Mutating an antibody Fv against fungal histone H1

The starting design is an antibody Fv set against a helix and a neighboring strand of histone H1 from Fungi incertae sedis.

Target: MARGSPAKSKKQASPPSHPKYEDMIRDAIVALKERKGSSRQAIKKYILNTYKLPDNAVTNNRLKLAITKGVDKGTFSFVNGKYSS

Starting design: VH: EVQLQESGPSLVKPSQTLSLTCSVTGDSITRRIWSWIRKFPGNKLEYMGYINQGGSTGYHPSLKSRISITRDTSKNQYYLQLNSVTTEDTATYYCARSSFEYWGQGTSVTVSS VL: DIVLTQSPATLSVTPGDSVSLSCRASQSVDLLLHWYQQKSHESPRLLIKYADERASGIPSRFSGSGSGTDFTLSINSVETEDFGMYFCQQRDLQLNTFGGGTKLEIK

Co-folded model of the target and the binder:
Amino acid sequence: MARGSPAKSKKQASPPSHPKYEDMIRDAIVALKERKGSSRQAIKKYILNTYKLPDNAVTNNRLKLAITKGVDKGTFSFVNGKYSS
Amino acid sequence: EVQLQESGPSLVKPSQTLSLTCSVTGDSITRRIWSWIRKFPGNKLEYMGYINQGGSTGYHPSLKSRISITRDTSKNQYYLQLNSVTTEDTATYYCARSSFEYWGQGTSVTVSS
Amino acid sequence: DIVLTQSPATLSVTPGDSVSLSCRASQSVDLLLHWYQQKSHESPRLLIKYADERASGIPSRFSGSGSGTDFTLSINSVETEDFGMYFCQQRDLQLNTFGGGTKLEIK
């Protein structure tokens, strides 16, 4: 059996869209449970693996933008190079 | 609504310490990153430094030997100290919250003998 | 240190003209670039955040574009209240820098 099916049903639908980047970042921080917070690279690694996202410039830029916005809104804290929620 | 207001002296003599206060209402200073920025004669802006949610600071390299940013969370205020000022420190000083949608009105400081 | 170079230094226009202001970064700042207007005797006013998002209350004649090292602020049909200084700022979570500014003045 292939993962491919008919145009509508032979090809399974694309994987479900990922959550918003802000939510994926929060999930990563919670899951990593690092006492002093998580680095951006650790958060990125978790997100790429968990949500099956490509490691490319678009994903990296969206992640960097969302984490910066989250700090600006107070959703995340940024202390000593590490992020916490 | 978030509001920031600078206060402090308008005239400081060379070699003295410039001390400014930013009073914040409408937000907690422990939830954001807070900055000091100054504008020189000639309309040049300089980012001086910040204090973050945890109270850690970062400073512009050219100022690092003489700048200090501190806070008092019970008063919801944060402070700028700039040691050993010269006439080149004459500027309008602003406090601002990260994302920079909120700025104080600015306070003009002249360094003159 | 990231250097932001704004050009032109001065732009003289007539109300109704459309203009573009340039900000160039010495190394990539991705989308983390803001634009400000500052009129005489006022605090800076955030116009555009994160390269292309208008800040609250900013008229639609202002728009931003670009990513990486090259950014543009566009003003469609300049109005008399638009004259003043315009600054770009790279937004790093630790330290920021500002461009040298562009003065928009009446011809």

Every complex here is a computed model, so structures and binding outcomes alike are predictions, not measurements. Numbering is sequential along each chain. Binder residues are labeled heavy or light, and unlabeled residues belong to the target.

The light chain covers the helix. Light D30, E53 and R91 form salt bridges with target K64, K69 and D72 respectively, while light L32, Y50 and L93 supply packing. Heavy R32 hydrogen-bonds to the target backbone at the helix's end, and heavy N52 and Q53 do likewise at target F78 and F76.

1. This variant combines G to A at heavy position 54, L to F at light 32 and L to Y at light 93. Predicted verdict: strongly destabilizing for binding. In the parent sequence, light L32 rests against target K64, L65 and T68, and light L93 against T68, V71, F78 and Y83. Aromatic rings may crowd these sites, but the variant cannot be placed reliably and no mutation can be singled out.

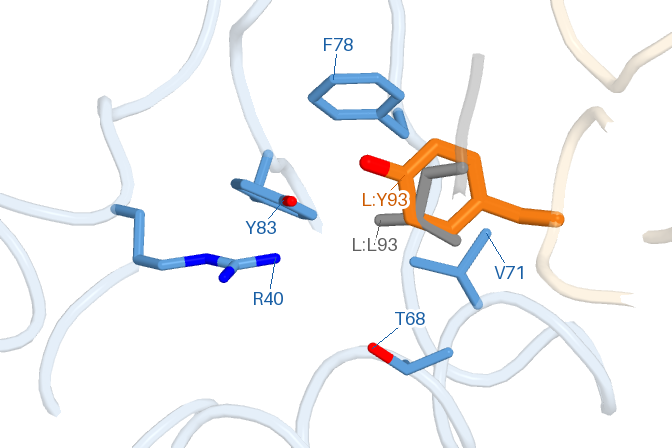
L to Y at light 93 near target T68, V71, F78 and Y83, with the old side chain gray, the new one orange and target residues blue. In every panel, a dashed line is a polar contact in that particular model; the discussion ignores those that don't recur across predictions.

2. The binder bearing Q to L at heavy position 53 is predicted to fall far short of the parent sequence. Glutamine hydrogen-bonds to the backbone of target F76 and lies against S77. Leucine's side chain cannot make that bond, which may explain why no convincing complex emerges.

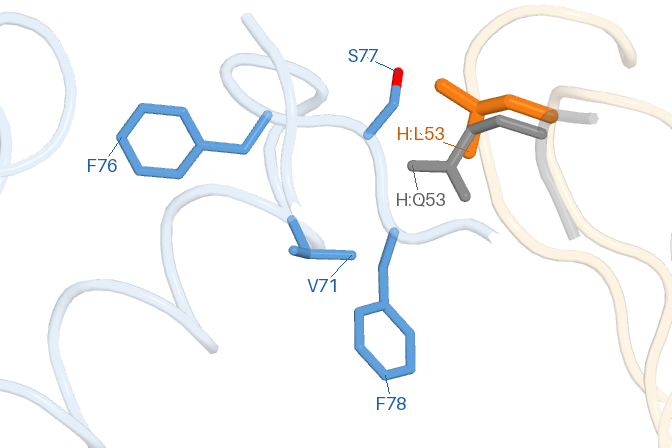
Q to L at heavy 53, overlaid on the parent's pose near target F76, S77 and F78.

3. As I read the prediction, G to H at heavy position 54 is a non-event for binding. Glycine only grazes target V79, whereas histidine hydrogen-bonds to S77. The new bond may merely replace one with water, and the mutation is not kept.

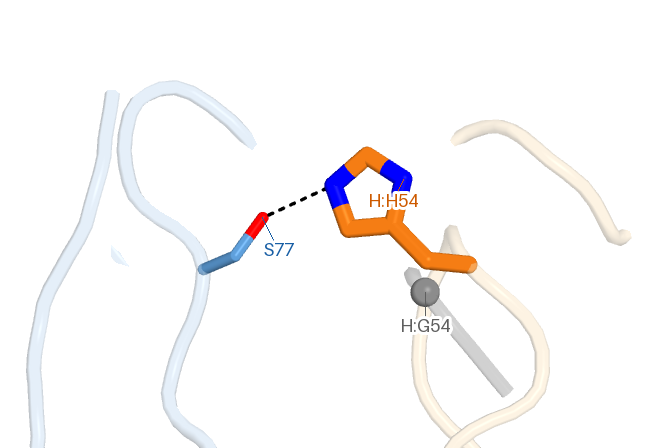
G to H at heavy 54 beside target S77, with the old binder overlaid on the new pose.

4. Expected consequence of R to I at light position 91: greatly weakened binding. Isoleucine cannot reproduce arginine's salt bridge with target D72, and the binder's placement becomes uncertain. This parent sequence seems to depend on that charge pair.

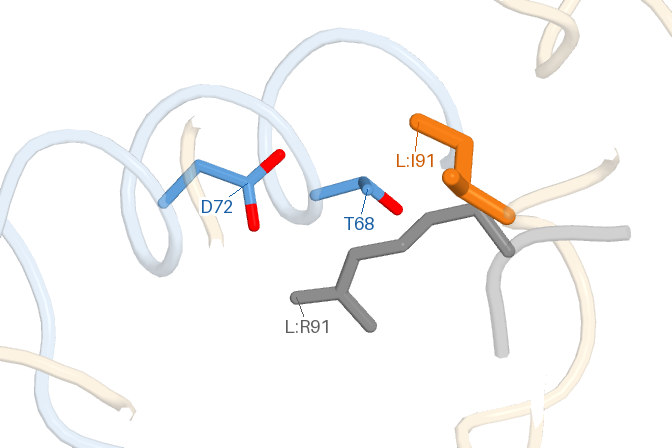
R to I at light 91, with target T68 and D72.

5. The mutation is L to Y at light position 32, and the computed verdict is sharply destabilizing for binding. Leucine fits against target K64, L65 and T68, while tyrosine yields no dependable complex. Both aromatic replacements here have fared poorly, suggesting limited room against the helix.

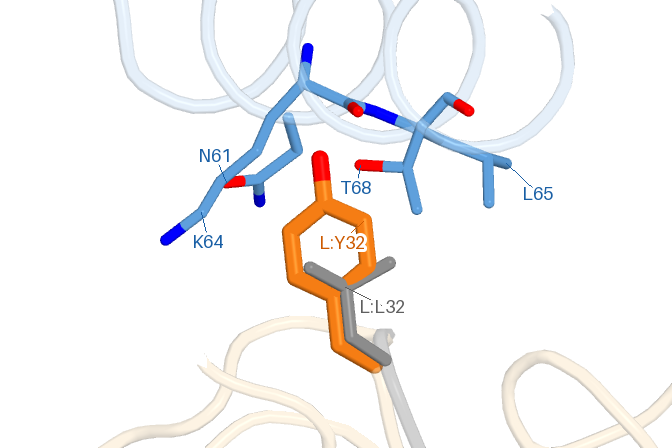
L to Y at light 32, overlaid on the parent's pose near target K64, L65 and T68.

6. The binder bearing R to T at heavy position 31, R to H at heavy 32 and R to N at light 91 is predicted to underperform the parent sequence. Heavy 31 stays marginal, but heavy 32 loses its hydrogen bonds to the backbone of target D72 and K73. Light 91 trades its salt bridge with D72 for a hydrogen bond. Either loss could contribute.

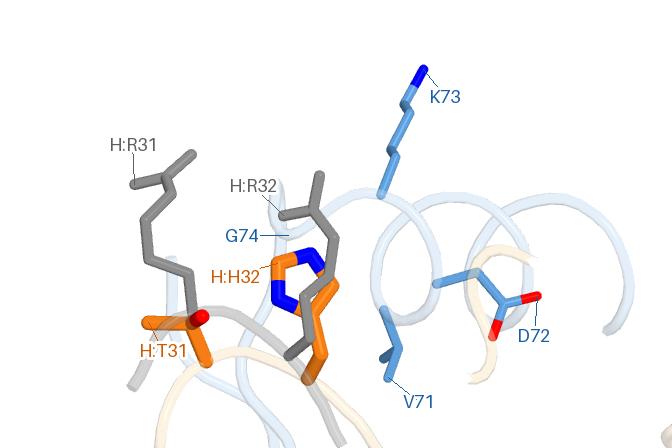
R to H at heavy 32 and R to T at heavy 31, with target D72, K73 and G74.

7. The way I see it, combining R to L at heavy position 31, Q to N at heavy 53 and S to L at heavy 56 is a predicted loss for binding. The shorter heavy N53 bonds to target S77 instead of the F76 backbone, and heavy L56 leans on N80 where serine made a hydrogen bond. Those lost bonds are plausible causes, though neither is isolated.

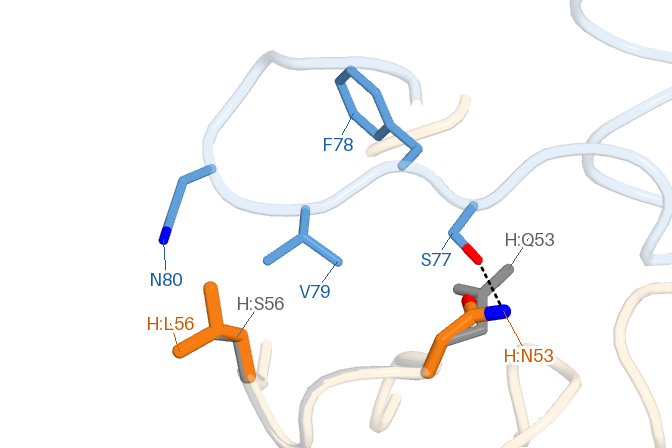
Q to N at heavy 53 and S to L at heavy 56 near target S77 through N80, with the old binder overlaid on the new pose.

8. Modeled consequence of S to N at heavy position 98, L to N at light 31 and Y to L at light 50: much weaker binding. No trustworthy arrangement emerges. The first two positions make only faint contact in the parent sequence, whereas light Y50 lies across target L65 and K69 and hydrogen-bonds to D72. Losing its ring and hydroxyl is the likeliest cause, though unproven.

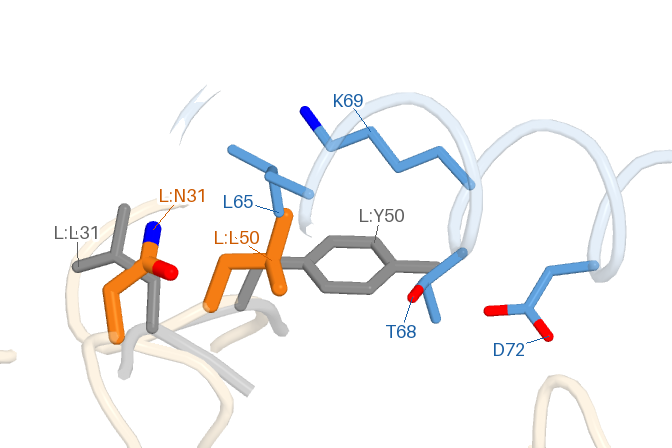
Y to L at light 50 and L to N at light 31, overlaid on the parent's pose near target L65, K69 and D72.

9. This variant changes S to H at heavy position 99. Predicted verdict: neutral for binding. Both side chains sit against target D72, while contact with L65 passes from light L32 to light L31. The starting design remains the parent sequence.

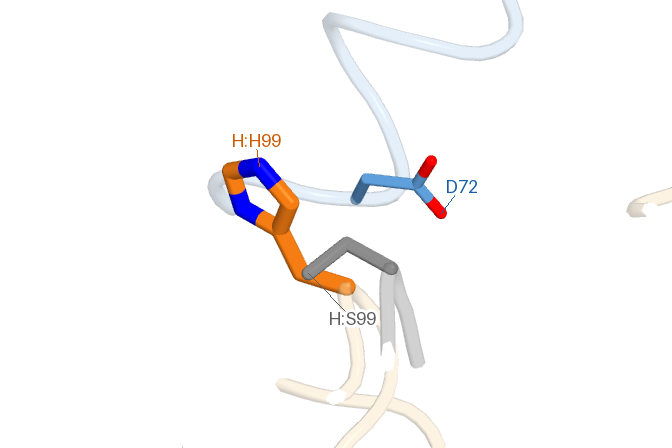
S to H at heavy 99, with target D72.

10. The binder bearing W to R at heavy position 34 is predicted to outperform the parent sequence. Neither residue touches the target consistently, so direct contacts do not explain the gain. Heavy S98 takes over from heavy S99 against target D72 and hydrogen-bonds to its backbone, suggesting an indirect adjustment of that loop. The mutation is carried forward.

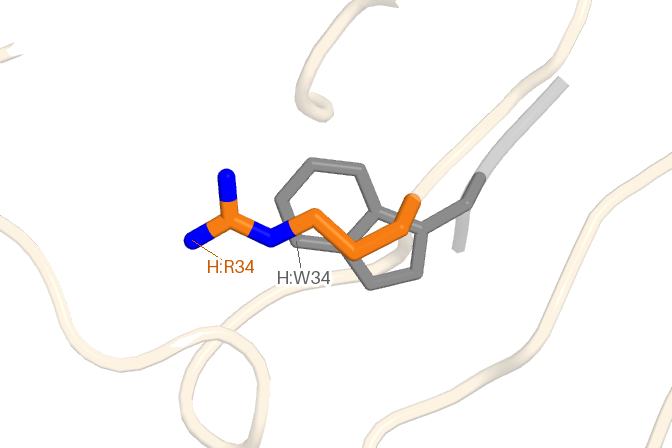
W to R at heavy 34, with no target residue close enough to draw.

11. To my eye, S to E at heavy position 56 is a gain for predicted binding. In the current parent sequence, serine only brushes target V79. Glutamate hydrogen-bonds to the backbone of N80, probably helped by its longer reach. This variant becomes the parent sequence.

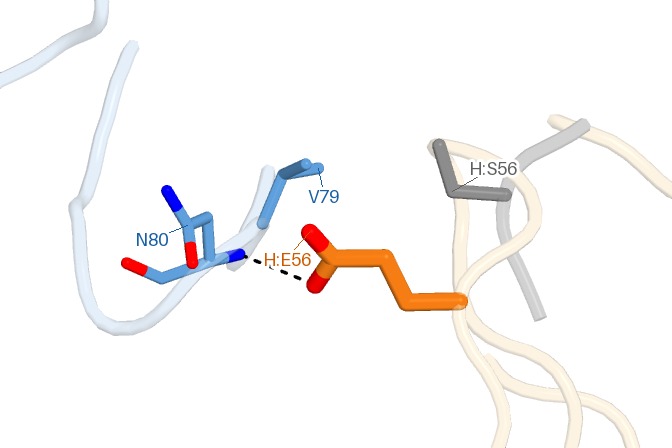
S to E at heavy 56, with target V79 and N80.

12. Computed consequence of S to G at heavy position 99, R to I at light 91 and L to K at light 93: strengthened binding. Heavy 99 stays peripheral, light 91 loses its salt bridge with target D72, and light 93 leaves the patch around V71 and F78. These contacts do not explain the gain. The light 91 mutation was very damaging in variant 4, so its effect apparently depends on the surrounding sequence. All three mutations are kept.

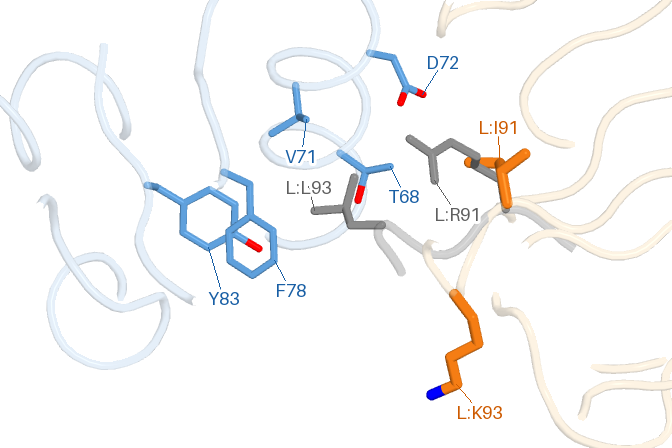
R to I at light 91 and L to K at light 93, with target T68, V71, D72 and F78.

13. The mutation is I to L at heavy position 33, and the modeled verdict is neutral for binding. A faint contact with target V71 disappears, while light L31 and L32 settle against target L65 and K64 respectively. These shifts may offset each other, and the parent sequence stands.

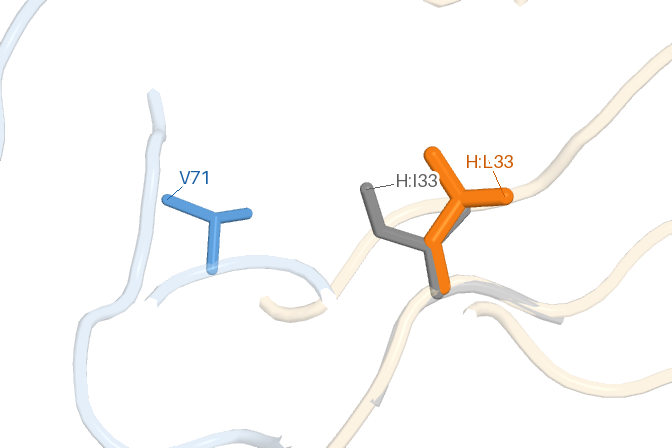
I to L at heavy 33, with target V71.

14. The binder bearing G to L at heavy position 99, Y to W at light 50 and I to L at light 91 is predicted to do far worse than the parent sequence. Its position on the target is unresolved. All three original residues lie near target D72, so added bulk or the loss of tyrosine's hydroxyl could be responsible.

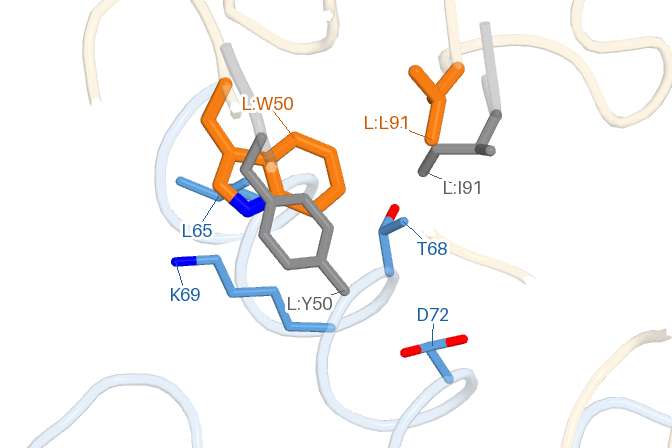
Y to W at light 50 and I to L at light 91, with target L65, T68, K69 and D72.

15. I read D to N at light position 52 as making no real difference to predicted binding. Neither side chain holds a target contact, so this charge seems unimportant. Light L31 and L32 gain contact with the helix without evident benefit, and the mutation is dropped.

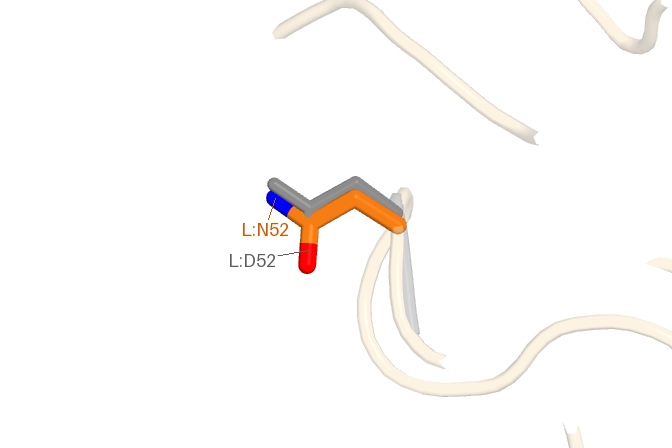
D to N at light 52, with no target residue close enough to draw.

16. Expected consequence of L to Q at light position 31: preserved binding. Both residues just skim target L65, suggesting an edge position that tolerates polar or nonpolar side chains. The parent sequence is unchanged.

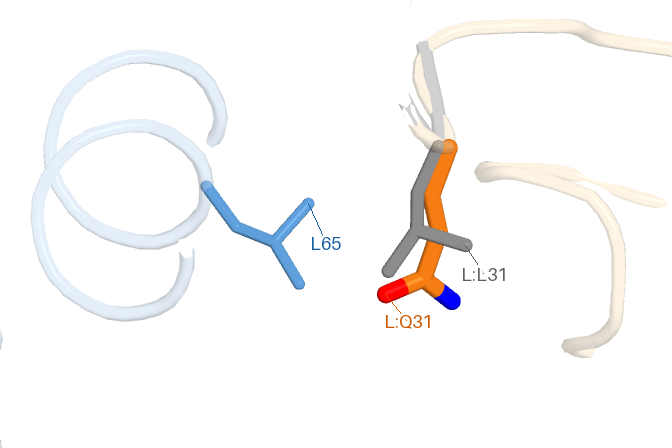
L to Q at light 31, with target L65.

The best design is variant 12, predicted to bind far better than the start and modeled with a confident interface. It carries heavy R34, E56 and G99 with light I91 and K93.

Final design: VH: EVQLQESGPSLVKPSQTLSLTCSVTGDSITRRIRSWIRKFPGNKLEYMGYINQGGETGYHPSLKSRISITRDTSKNQYYLQLNSVTTEDTATYYCARSGFEYWGQGTSVTVSS VL: DIVLTQSPATLSVTPGDSVSLSCRASQSVDLLLHWYQQKSHESPRLLIKYADERASGIPSRFSGSGSGTDFTLSINSVETEDFGMYFCQQIDKQLNTFGGGTKLEIK

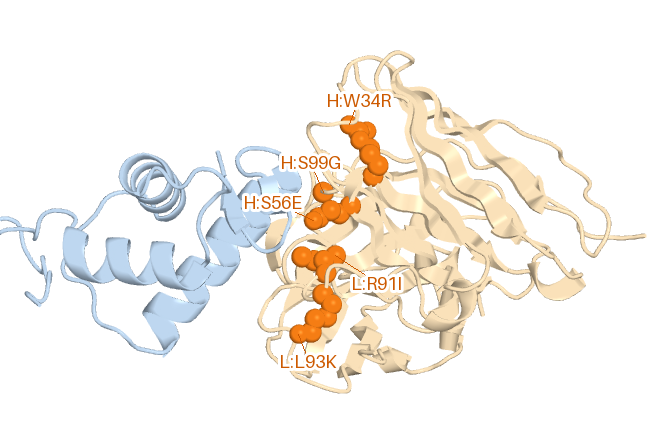
The final complex, with the target pale blue, the binder pale orange and side chains that differ from the start as orange spheres.

Along the target helix, the predictions favor acidic partners for the lysines: light D30 and D92 for target K64, and light E53 for K69. They favor leucine at light 32 against T68, and tyrosine at light 50 to cover L65 and K69 while bonding to D72.

On the heavy chain, they favor polar side chains that reach the target backbone: heavy R32 and S98 at the helix's end, and heavy N52, Q53 and E56 along the strand and its flanking loops. Arginine at heavy 34 appears to help indirectly, while heavy G99 with light I91 and K93 is supported only as a set, alongside heavy R34 and E56.

The predictions argue against aromatic bulk at light 32, leucine at heavy 53, and replacing light R91 with isoleucine alone in the starting sequence. Replacing light Y50 or heavy R32 also looks risky, although that evidence comes only from combined mutations.